# Reading a Helical Site, One Edit at a Time

Let's begin with a phenylalanine. It sits on a helix of our target, a DUF1858 domain-containing protein, and it offers a binder a broad, greasy, aromatic face. Here are the two chains, each numbered from its first residue.

Target: MADKITKDMTFFAVMQAYPQSLDVLRKHRLGCVGCMGAQNESLEQGANAHGIDVNALLKDLNDAVA

Starting binder, 83 residues: MSLEEVKMFNLYIMMILVEQKEEGEEFSEETIRRVEAIMDEIIDKAGDNMEEALAEFERAMKILGPDYAEVGERLIARYKARQ

The predicted pose of the binder on its target:
Amino acid sequence: MADKITKDMTFFAVMQAYPQSLDVLRKHRLGCVGCMGAQNESLEQGANAHGIDVNALLKDLNDAVA
Amino acid sequence: MSLEEVKMFNLYIMMILVEQKEEGEEFSEETIRRVEAIMDEIIDKAGDNMEEALAEFERAMKILGPDYAEVGERLIARYKARQ
Repeated sequence: MADKITKDMTFFAVMQAYPQSLDVLRKHRLGCVGCMGAQNESLEQGANAHGIDVNALLKDLNDAVA
Repeated sequence: MSLEEVKMFNLYIMMILVEQKEEGEEFSEETIRRVEAIMDEIIDKAGDNMEEALAEFERAMKILGPDYAEVGERLIARYKARQ
């Protein structure tokens, strides 16, 4: 089964296409990234900047939109 | 205002609600008033794109969950009452 959300996607693209992602991002402490204008940052870049495991984030995101 | 710009503001409203959401608790009156004020400004500037954007907003809020669906319906009803 192909994943809908990949690490190269921007936060803006993910949030716009998949509203379910907003709560997942909040729980990973990434909710403020969109509020702070980091919408063009990739999921990988944001996760790394915040010390978050991007693979865990991607799993949770894809589970939420499945 | 373009459809893309209206959609960005809709996302901004949703992010405010998500950031302020406490599990098992209702949104504060302060949070509700804040998002209502933003929506009022967007409605005045959205022009022809507002109906499509509101429909997308309502669908997205329902996807987020029942607490968000309820506040989404309240915000949409506010818009319709103004028109």

That phenylalanine is the target's Phe12. Around it lie Met15, Gln16, Pro19 and Leu22, with Arg26 further along and a glycine-rich stretch at Gly31 and Gly34. The binder's first helix brings Met8, Leu11, Met15 and Val18 to this surface. Its third helix adds Ala60, Ile63 and Leu64, near the target's Pro19 and Gln20.

Every structure and every outcome here is computed: binding was judged in silico, from a model's view of the interface, and nothing was measured. Each trial is compared with the template, meaning the best design so far.

## Trial 1: methionine 8 to lysine, leucine 11 to lysine, alanine 60 to tyrosine, tyrosine 68 to aspartate

The variant with these four edits is predicted to engage the target less strongly than the template, so the template stays as it was. In the template, Met8 and Leu11 rest against the target's Phe12, Leu11 also meets Met15 and Gln16, and Ala60 sits against Pro19. Tyr68 has no lasting contact. With the edits, the model finds no pose it trusts. Placing two lysine charges against a greasy patch is a likely cost, but four edits share the result.

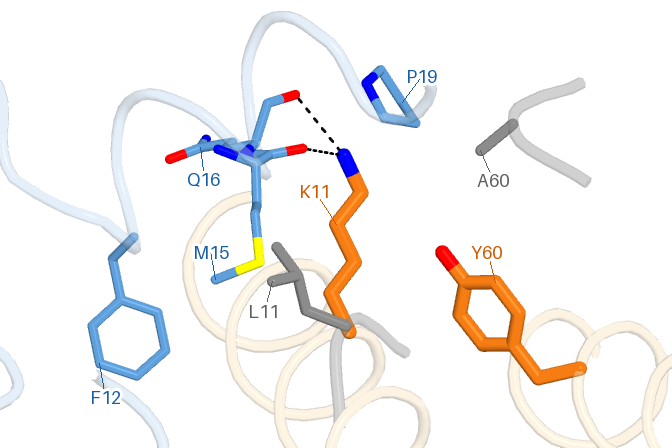
Leucine 11 to lysine and alanine 60 to tyrosine in the binder, old side chains gray and new ones orange, with the target's Phe12, Met15, Gln16 and Pro19 in blue. Only one of the repeated predictions is pictured each time, with dashes for its possible hydrogen bonds; some don't hold up in repeat predictions, and the text doesn't count them.

## Trial 2: lysine 7 to glutamine

Honestly, the lysine 7 to glutamine mutant looks like a step backward in the predictions, and the template is kept. Lys7, on the first helix, only grazes the target's Gln16. The edit removes a charge and shortens the side chain, and the modelled placement is no longer dependable. So slight a contact doesn't explain the loss.

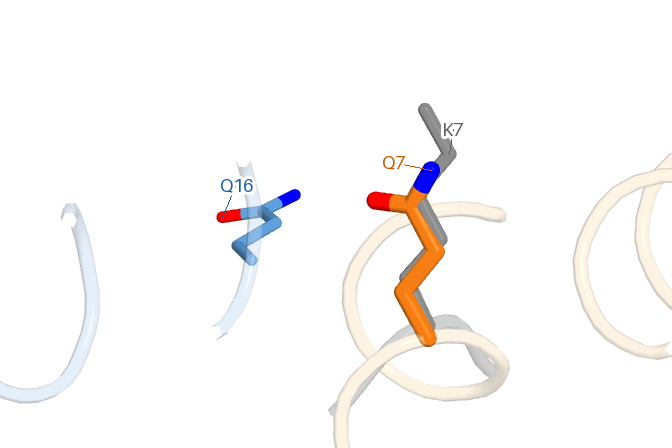
Lysine 7 to glutamine in the binder, laid onto the earlier design's pose, with the target's Gln16.

## Trial 3: phenylalanine 9 to arginine

When introduced into this binder, phenylalanine 9 to arginine is predicted to improve binding to the target. Arg9 joins the template. Yet neither the old phenylalanine nor the new arginine holds a lasting contact with the target. The visible change is nearby: the binder's Tyr12 now rests against the target's Cys35. The contacts don't say how the edit brings that about.

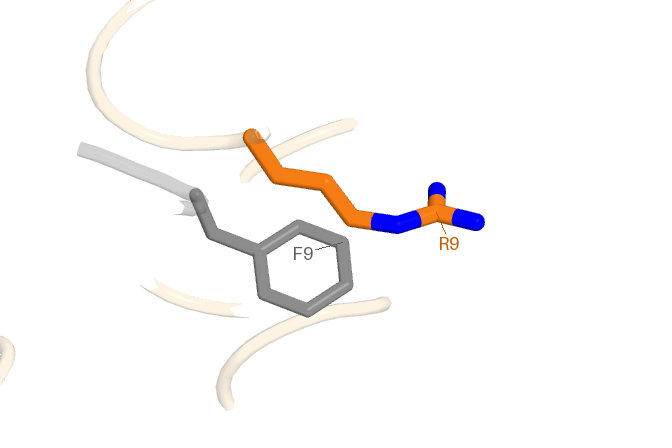
Phenylalanine 9 to arginine in the binder, with no target residue close enough to be drawn.

## Trial 4: glutamate 4 to lysine, lysine 7 to glutamine, leucine 11 to isoleucine, tyrosine 12 to glutamine

With glutamate 4 to lysine, lysine 7 to glutamine, leucine 11 to isoleucine and tyrosine 12 to glutamine together, predicted binding improves over the template. All four are carried forward. Lys4 keeps its predecessor's contact with the target's Phe12 and adds a hydrogen bond to Asn40. Gln7 now touches Phe12 as well as Gln16. Ile11 holds the same three neighbors as leucine did, Phe12, Met15 and Gln16, while Gln12 has only a light touch on Cys35. Elsewhere, the binder's Glu56 gains a hydrogen bond to Gln16. Extra polar contacts may help, but no single edit can claim the gain. Note that glutamine 7 lost when tried alone, on an earlier template.

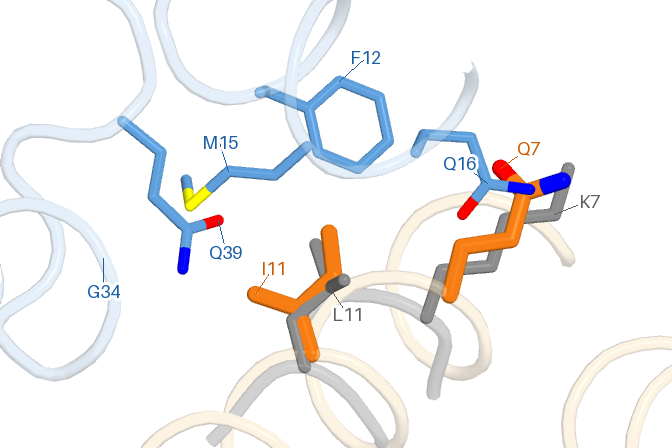
Leucine 11 to isoleucine and lysine 7 to glutamine in the binder, with the target's Phe12, Met15, Gln16, Gly34 and Gln39.

## Trial 5: glutamate 56 to threonine

What happens to predicted binding with glutamate 56 to threonine is that it goes down, and by a lot. The template keeps its glutamate. Glu56, on the third helix, hydrogen-bonds to the target's Gln16. The shorter, uncharged threonine makes no lasting contact, and Lys4's hydrogen bond to Asn40 disappears too. Losing that polar partnership is the likely reason.

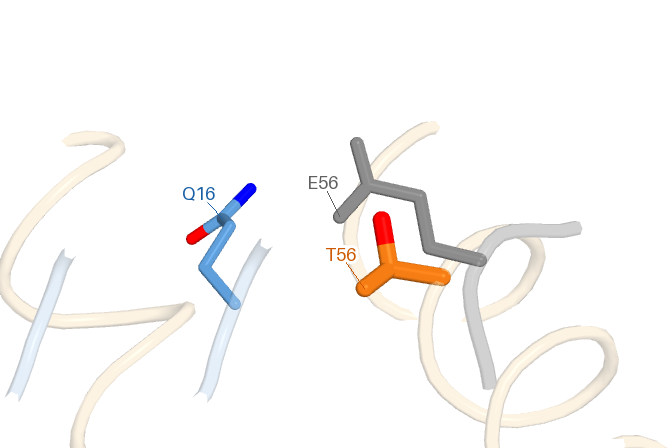
Glutamate 56 to threonine in the binder, with the target's Gln16.

## Trial 6: glutamate 22 to methionine

In silico, the glutamate 22 to methionine variant's affinity declines relative to the template, which therefore stands. Glu22 lies in the loop after the first helix, where it pairs its negative charge with the target's positive Arg26. Methionine still lies against Arg26 and reaches Lys27 as well, but it can't form a salt bridge. Near two positive side chains, the lost charge probably matters more than the added contact.

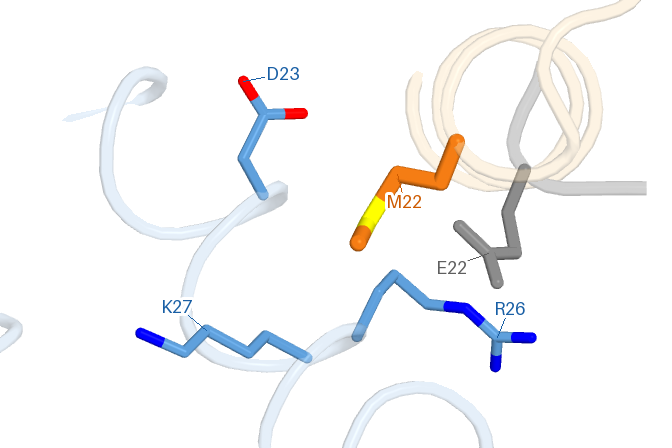
Glutamate 22 to methionine in the binder, with the target's Asp23, Arg26 and Lys27.

## Trial 7: glutamine 12 to leucine

The glutamine 12 to leucine variant is predicted to engage the target far less strongly than the template does. Glutamine stays. In the template, Gln12 has just a faint contact with the target's Cys35. With leucine, the model can't settle the interface with any confidence. The edit swaps a polar side chain for a greasy one of similar size, but the contacts don't explain so large a drop.

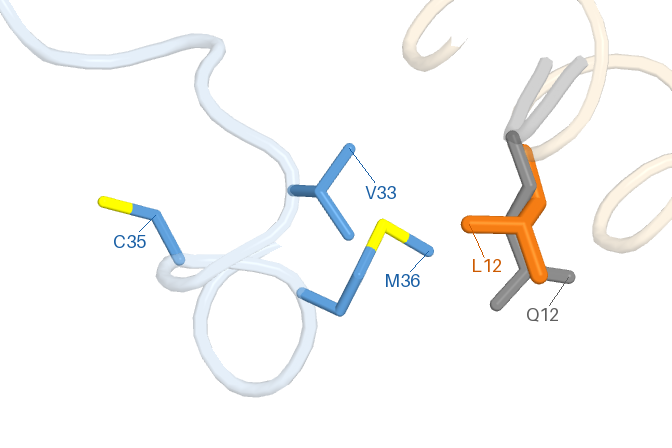
Glutamine 12 to leucine in the binder, with the target's Val33, Cys35 and Met36.

## Trial 8: lysine 4 to glutamate, glutamine 7 to lysine, valine 18 to alanine, glutamate 30 to aspartate

Honestly, this four-edit mutant looks like a step backward in the predictions, and none of it is kept. Glu4 loses both the contact with the target's Phe12 and the hydrogen bond to Asn40. Lys7 keeps Gln16 but lets go of Phe12. Ala18 retains Leu22 and loses Asp23 and Arg26, as a smaller side chain might. Residue 30 touches nothing before or after. Glu56 also drops its hydrogen bond to Gln16. The binder's Met15 trades Leu22 for Gly34, and Leu64 picks up Leu22. The blame can't be divided among the edits.

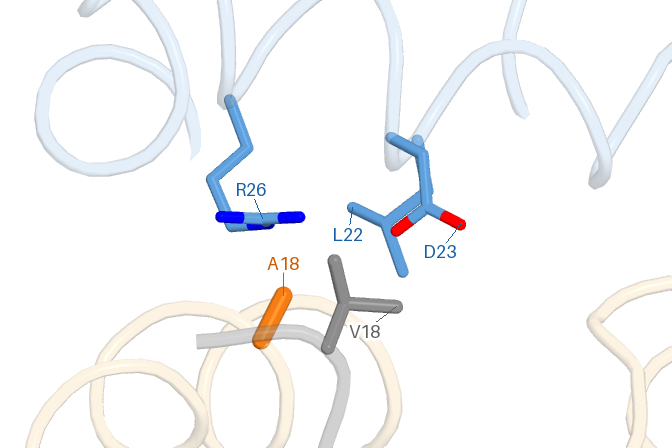
Valine 18 to alanine in the binder, with the target's Leu22, Asp23 and Arg26.

## Trial 9: isoleucine 63 to phenylalanine

When introduced into this binder, isoleucine 63 to phenylalanine is predicted to impair binding badly. The template keeps isoleucine. Ile63, on the third helix, nestles against the target's Pro19 and Gln20. With phenylalanine, no placement is reliable enough to read. The new side chain is equally greasy but bulkier, so a lack of room is a reasonable guess.

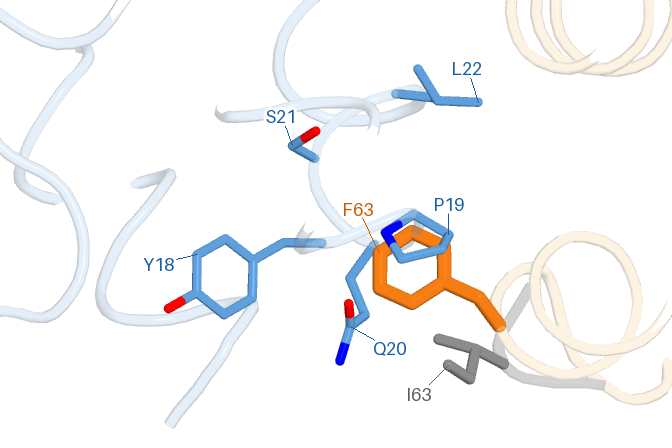
Isoleucine 63 to phenylalanine in the binder, laid onto the earlier design's pose, with the target's Tyr18, Pro19, Gln20, Ser21 and Leu22.

## Trial 10: glutamine 7 to histidine

With glutamine 7 to histidine, predicted binding holds about steady versus the template, which goes on with glutamine. His7 keeps the contacts with the target's Phe12 and Gln16 and adds a hydrogen bond to Gln16. Meanwhile, Glu56 loses its own hydrogen bond to that same Gln16. One polar contact gained and one lost would fit an even result.

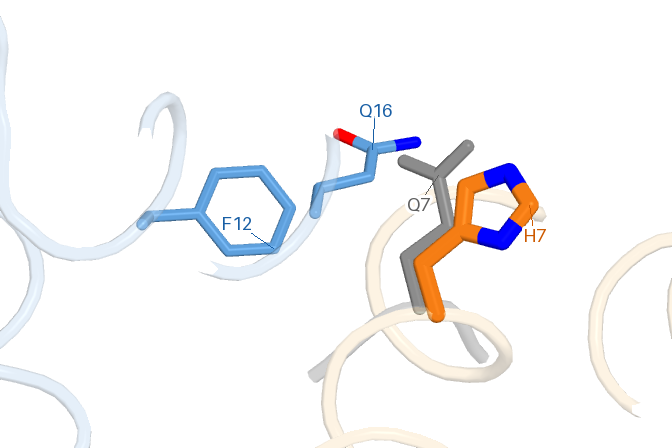
Glutamine 7 to histidine in the binder, with the target's Phe12 and Gln16.

## Trial 11: isoleucine 43 to alanine

What happens to predicted binding with isoleucine 43 to alanine is that it goes up, and by a lot. Ala43 enters the template. Position 43 is on the second helix and touches the target neither before nor after. The gains are on the first helix: Met8's backbone hydrogen-bonds to the target's Gln39, Ile11 also meets Gln39, and Arg9 lies against Met36. The effect must be indirect, and the contacts don't show its route.

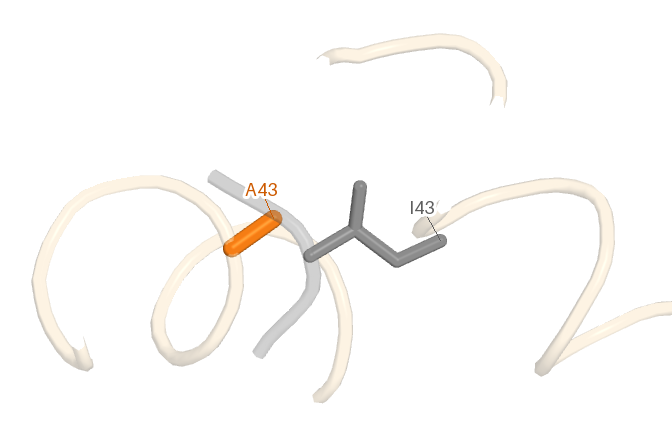
Isoleucine 43 to alanine in the binder, with no target residue close enough to be drawn.

## Trial 12: glutamate 19 to tryptophan

In silico, the glutamate 19 to tryptophan variant's affinity declines sharply relative to the template, so glutamate remains. Glu19 sits against the target's Gly31. Tryptophan keeps that contact and adds Arg26, yet Met8 and Ile11 both lose Gln39, and the binder's Met15 loses Leu25. A large aromatic here may disturb its neighbors more than it contributes.

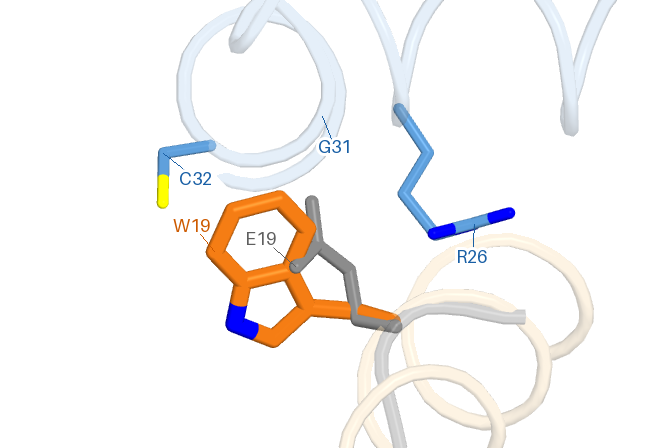
Glutamate 19 to tryptophan in the binder, with the target's Arg26, Gly31 and Cys32.

## Trial 13: isoleucine 63 to leucine

The isoleucine 63 to leucine variant is predicted to engage the target far less strongly than the template does, and isoleucine stays. Leucine has the same atoms, arranged differently. It keeps the target's Pro19 and loses Gln20. Further off, Lys4 gives up Asn40, and Met8 gives up Met36 and Gln39. Side-chain shape seems to matter here, not just greasiness.

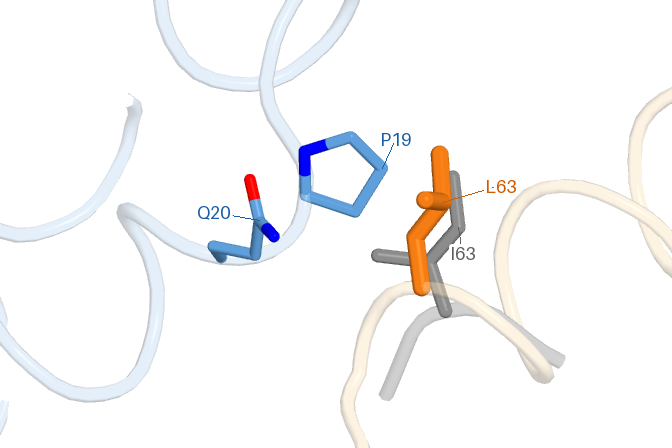
Isoleucine 63 to leucine in the binder, with the target's Pro19 and Gln20.

## Trial 14: valine 6 to isoleucine, glutamine 20 to alanine, glutamate 22 to histidine, alanine 60 to serine

Honestly, this four-edit mutant looks like a large step backward in the predictions, and the template is unchanged. Residues 6 and 20 have no lasting target contact either way. His22 gains a hydrogen bond to the target's Arg26, where Glu22 in the current template has no steady contact. Ser60 still sits against Pro19. But Met8 loses Met36 and Gln39, and Arg9 loses Met36. This trial alone can't say which edit is responsible.

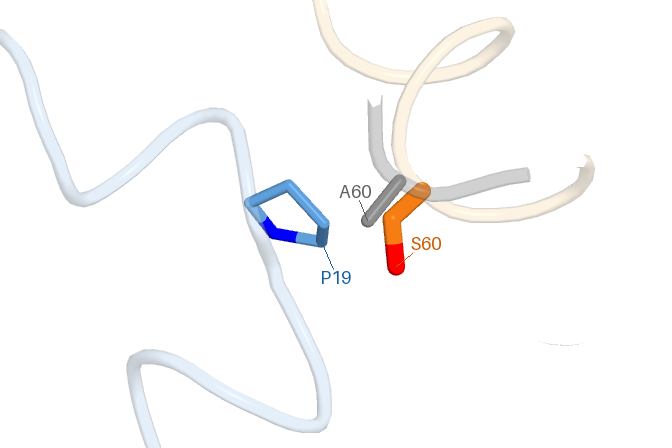
Alanine 60 to serine in the binder, with the target's Pro19.

## Trial 15: glutamate 5 to isoleucine, glutamine 7 to lysine, isoleucine 11 to valine, methionine 15 to alanine

When introduced into this binder together, these four edits are predicted to impair binding badly, and none is carried forward. Ile11 and Met15 are central residues: the first meets the target's Phe12, Met15, Gln16 and Gln39, the second Leu22, Leu25, Gly31 and Gly34. Both become smaller, which may leave greasy surface uncovered. No trustworthy pose remains to check this, and the edits at 5 and 7 share the result.

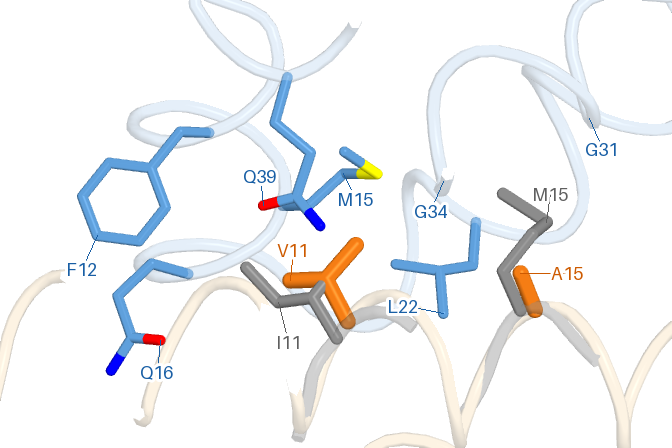
Methionine 15 to alanine and isoleucine 11 to valine in the binder, laid onto the earlier design's pose, with the target's Phe12, Met15, Gln16, Leu22, Gly31, Gly34 and Gln39.

## Trial 16: glutamate 56 to tyrosine

With glutamate 56 to tyrosine, predicted binding deteriorates greatly versus the template, and glutamate stays. Tyrosine actually touches more: it lies against the target's Gln16 and Pro19, and its side chain hydrogen-bonds to the backbone of Met15. But the first helix loses Gln39 at both Met8 and Ile11, and Met36 at Arg9. The larger side chain may come at the expense of those contacts.

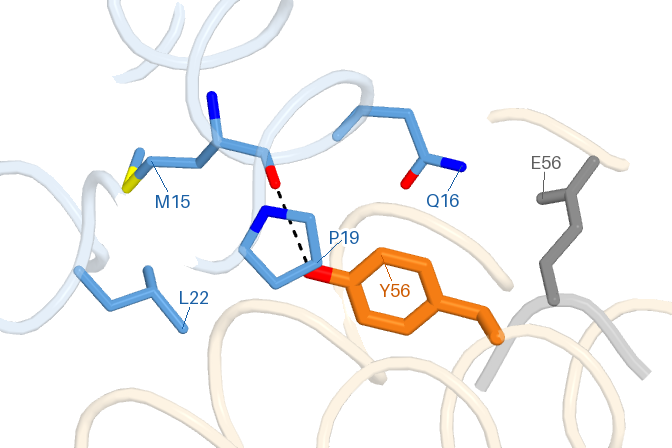
Glutamate 56 to tyrosine in the binder, with the target's Met15, Gln16, Pro19 and Leu22.

## Trial 17: methionine 15 to serine, valine 18 to tyrosine, glutamate 19 to histidine, isoleucine 63 to valine

What happens to predicted binding with these four edits is that it goes down, and by a lot. The template holds. All four positions touch the target: Met15 along Leu22 to Gly34, Val18 at Leu22 and Arg26, Glu19 at Gly31, and Ile63 at Pro19 and Gln20. After the edits, the model offers no dependable pose. Small, polar serine is a poor stand-in for methionine on a greasy surface, though the loss belongs to the group.

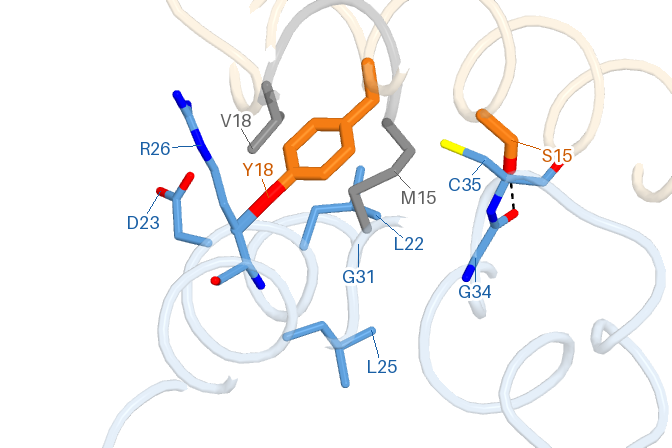
Methionine 15 to serine and valine 18 to tyrosine in the binder, with the target's Leu22, Asp23, Leu25, Arg26, Gly31, Gly34 and Cys35.

## Trial 18: alanine 60 to serine

In silico, the alanine 60 to serine variant's affinity declines sharply relative to the template, so alanine stays. This edit was part of trial 14, and here it stands alone: it is enough by itself for a large predicted loss. Serine still sits against the target's Pro19, but Met8 again loses Met36 and Gln39, and Arg9 loses Met36. A polar group beside proline may be unwelcome, though the local contact looks unchanged.

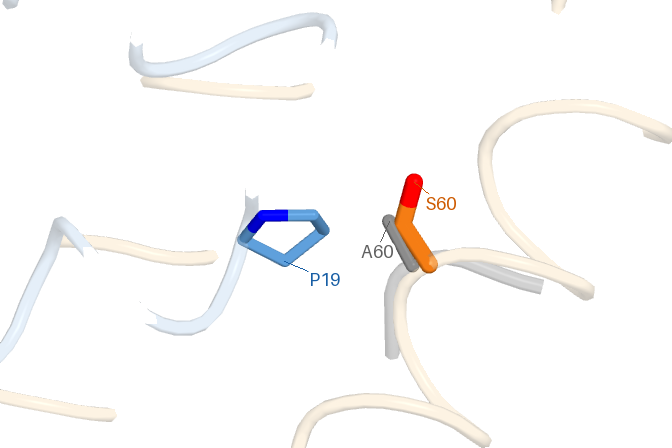
Alanine 60 to serine in the binder, with the target's Pro19.

## Trial 19: isoleucine 11 to histidine

The isoleucine 11 to histidine variant is predicted to engage the target far less strongly than the template does, and isoleucine is kept. Ile11 touches the target's Phe12, Met15, Gln16 and Gln39. With histidine, the model has no pose it trusts. Replacing a greasy side chain with a more polar one at so central a spot is the likely problem.

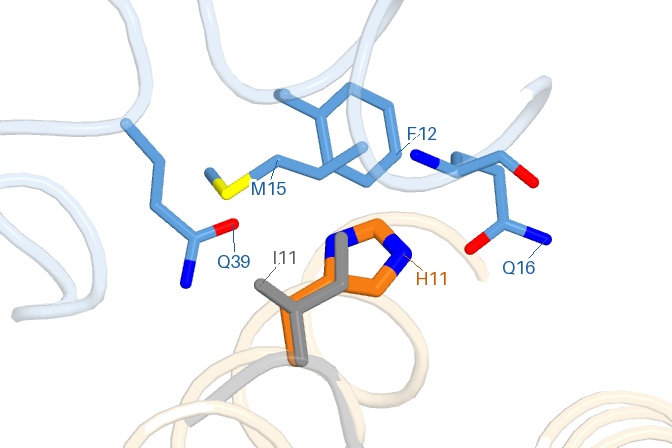
Isoleucine 11 to histidine in the binder, laid onto the earlier design's pose, with the target's Phe12, Met15, Gln16 and Gln39.

## Where the template ends up

The best design overall is the template from trial 11. It carries Lys4, Gln7, Arg9, Ile11, Gln12 and Ala43, and its predicted binding is far better than the starting binder's.

Final binder: MSLKEVQMRNIQIMMILVEQKEEGEEFSEETIRRVEAIMDEIADKAGDNMEEALAEFERAMKILGPDYAEVGERLIARYKARQ

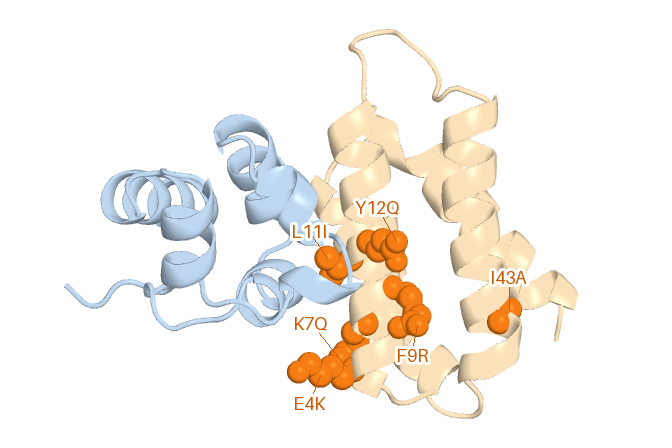
The whole final complex, target pale blue and binder pale orange, with the side chains that differ from the start as orange spheres.

## What this target wants from a binder

The predictions favor a greasy stripe on the binder's first helix. Position 11 wants isoleucine, or leucine as in the start, against the target's Phe12 and Met15; histidine alone lost badly, and lysine and valine lost in company. Methionine at 15 and valine at 18 look well suited to the surface from Leu22 to Gly34, but their replacements were only tested alongside other edits.

On the third helix, fit looks strict. Position 63 wants isoleucine, since phenylalanine and leucine each lost heavily alone. Position 60 wants alanine, since even serine cost a great deal.

Polar residues belong around the greasy core. Glutamate at 56 suits the target's Gln16, and both threonine and tyrosine lost there. Glutamine or histidine serves at 7 in the improved template. Lysine at 4 can reach Phe12 and Asn40, though its value was never isolated. Glutamate is favored at 19 over tryptophan, and at 22 over methionine, near Arg26.

Avoid charge or added polarity in the greasy stripe, and avoid bulk at 19, 56 and 63. Don't judge an edit by its own contacts alone: tyrosine 56 gained several and still lost, while arginine 9 and alanine 43 improved the predictions without touching the target when they were introduced.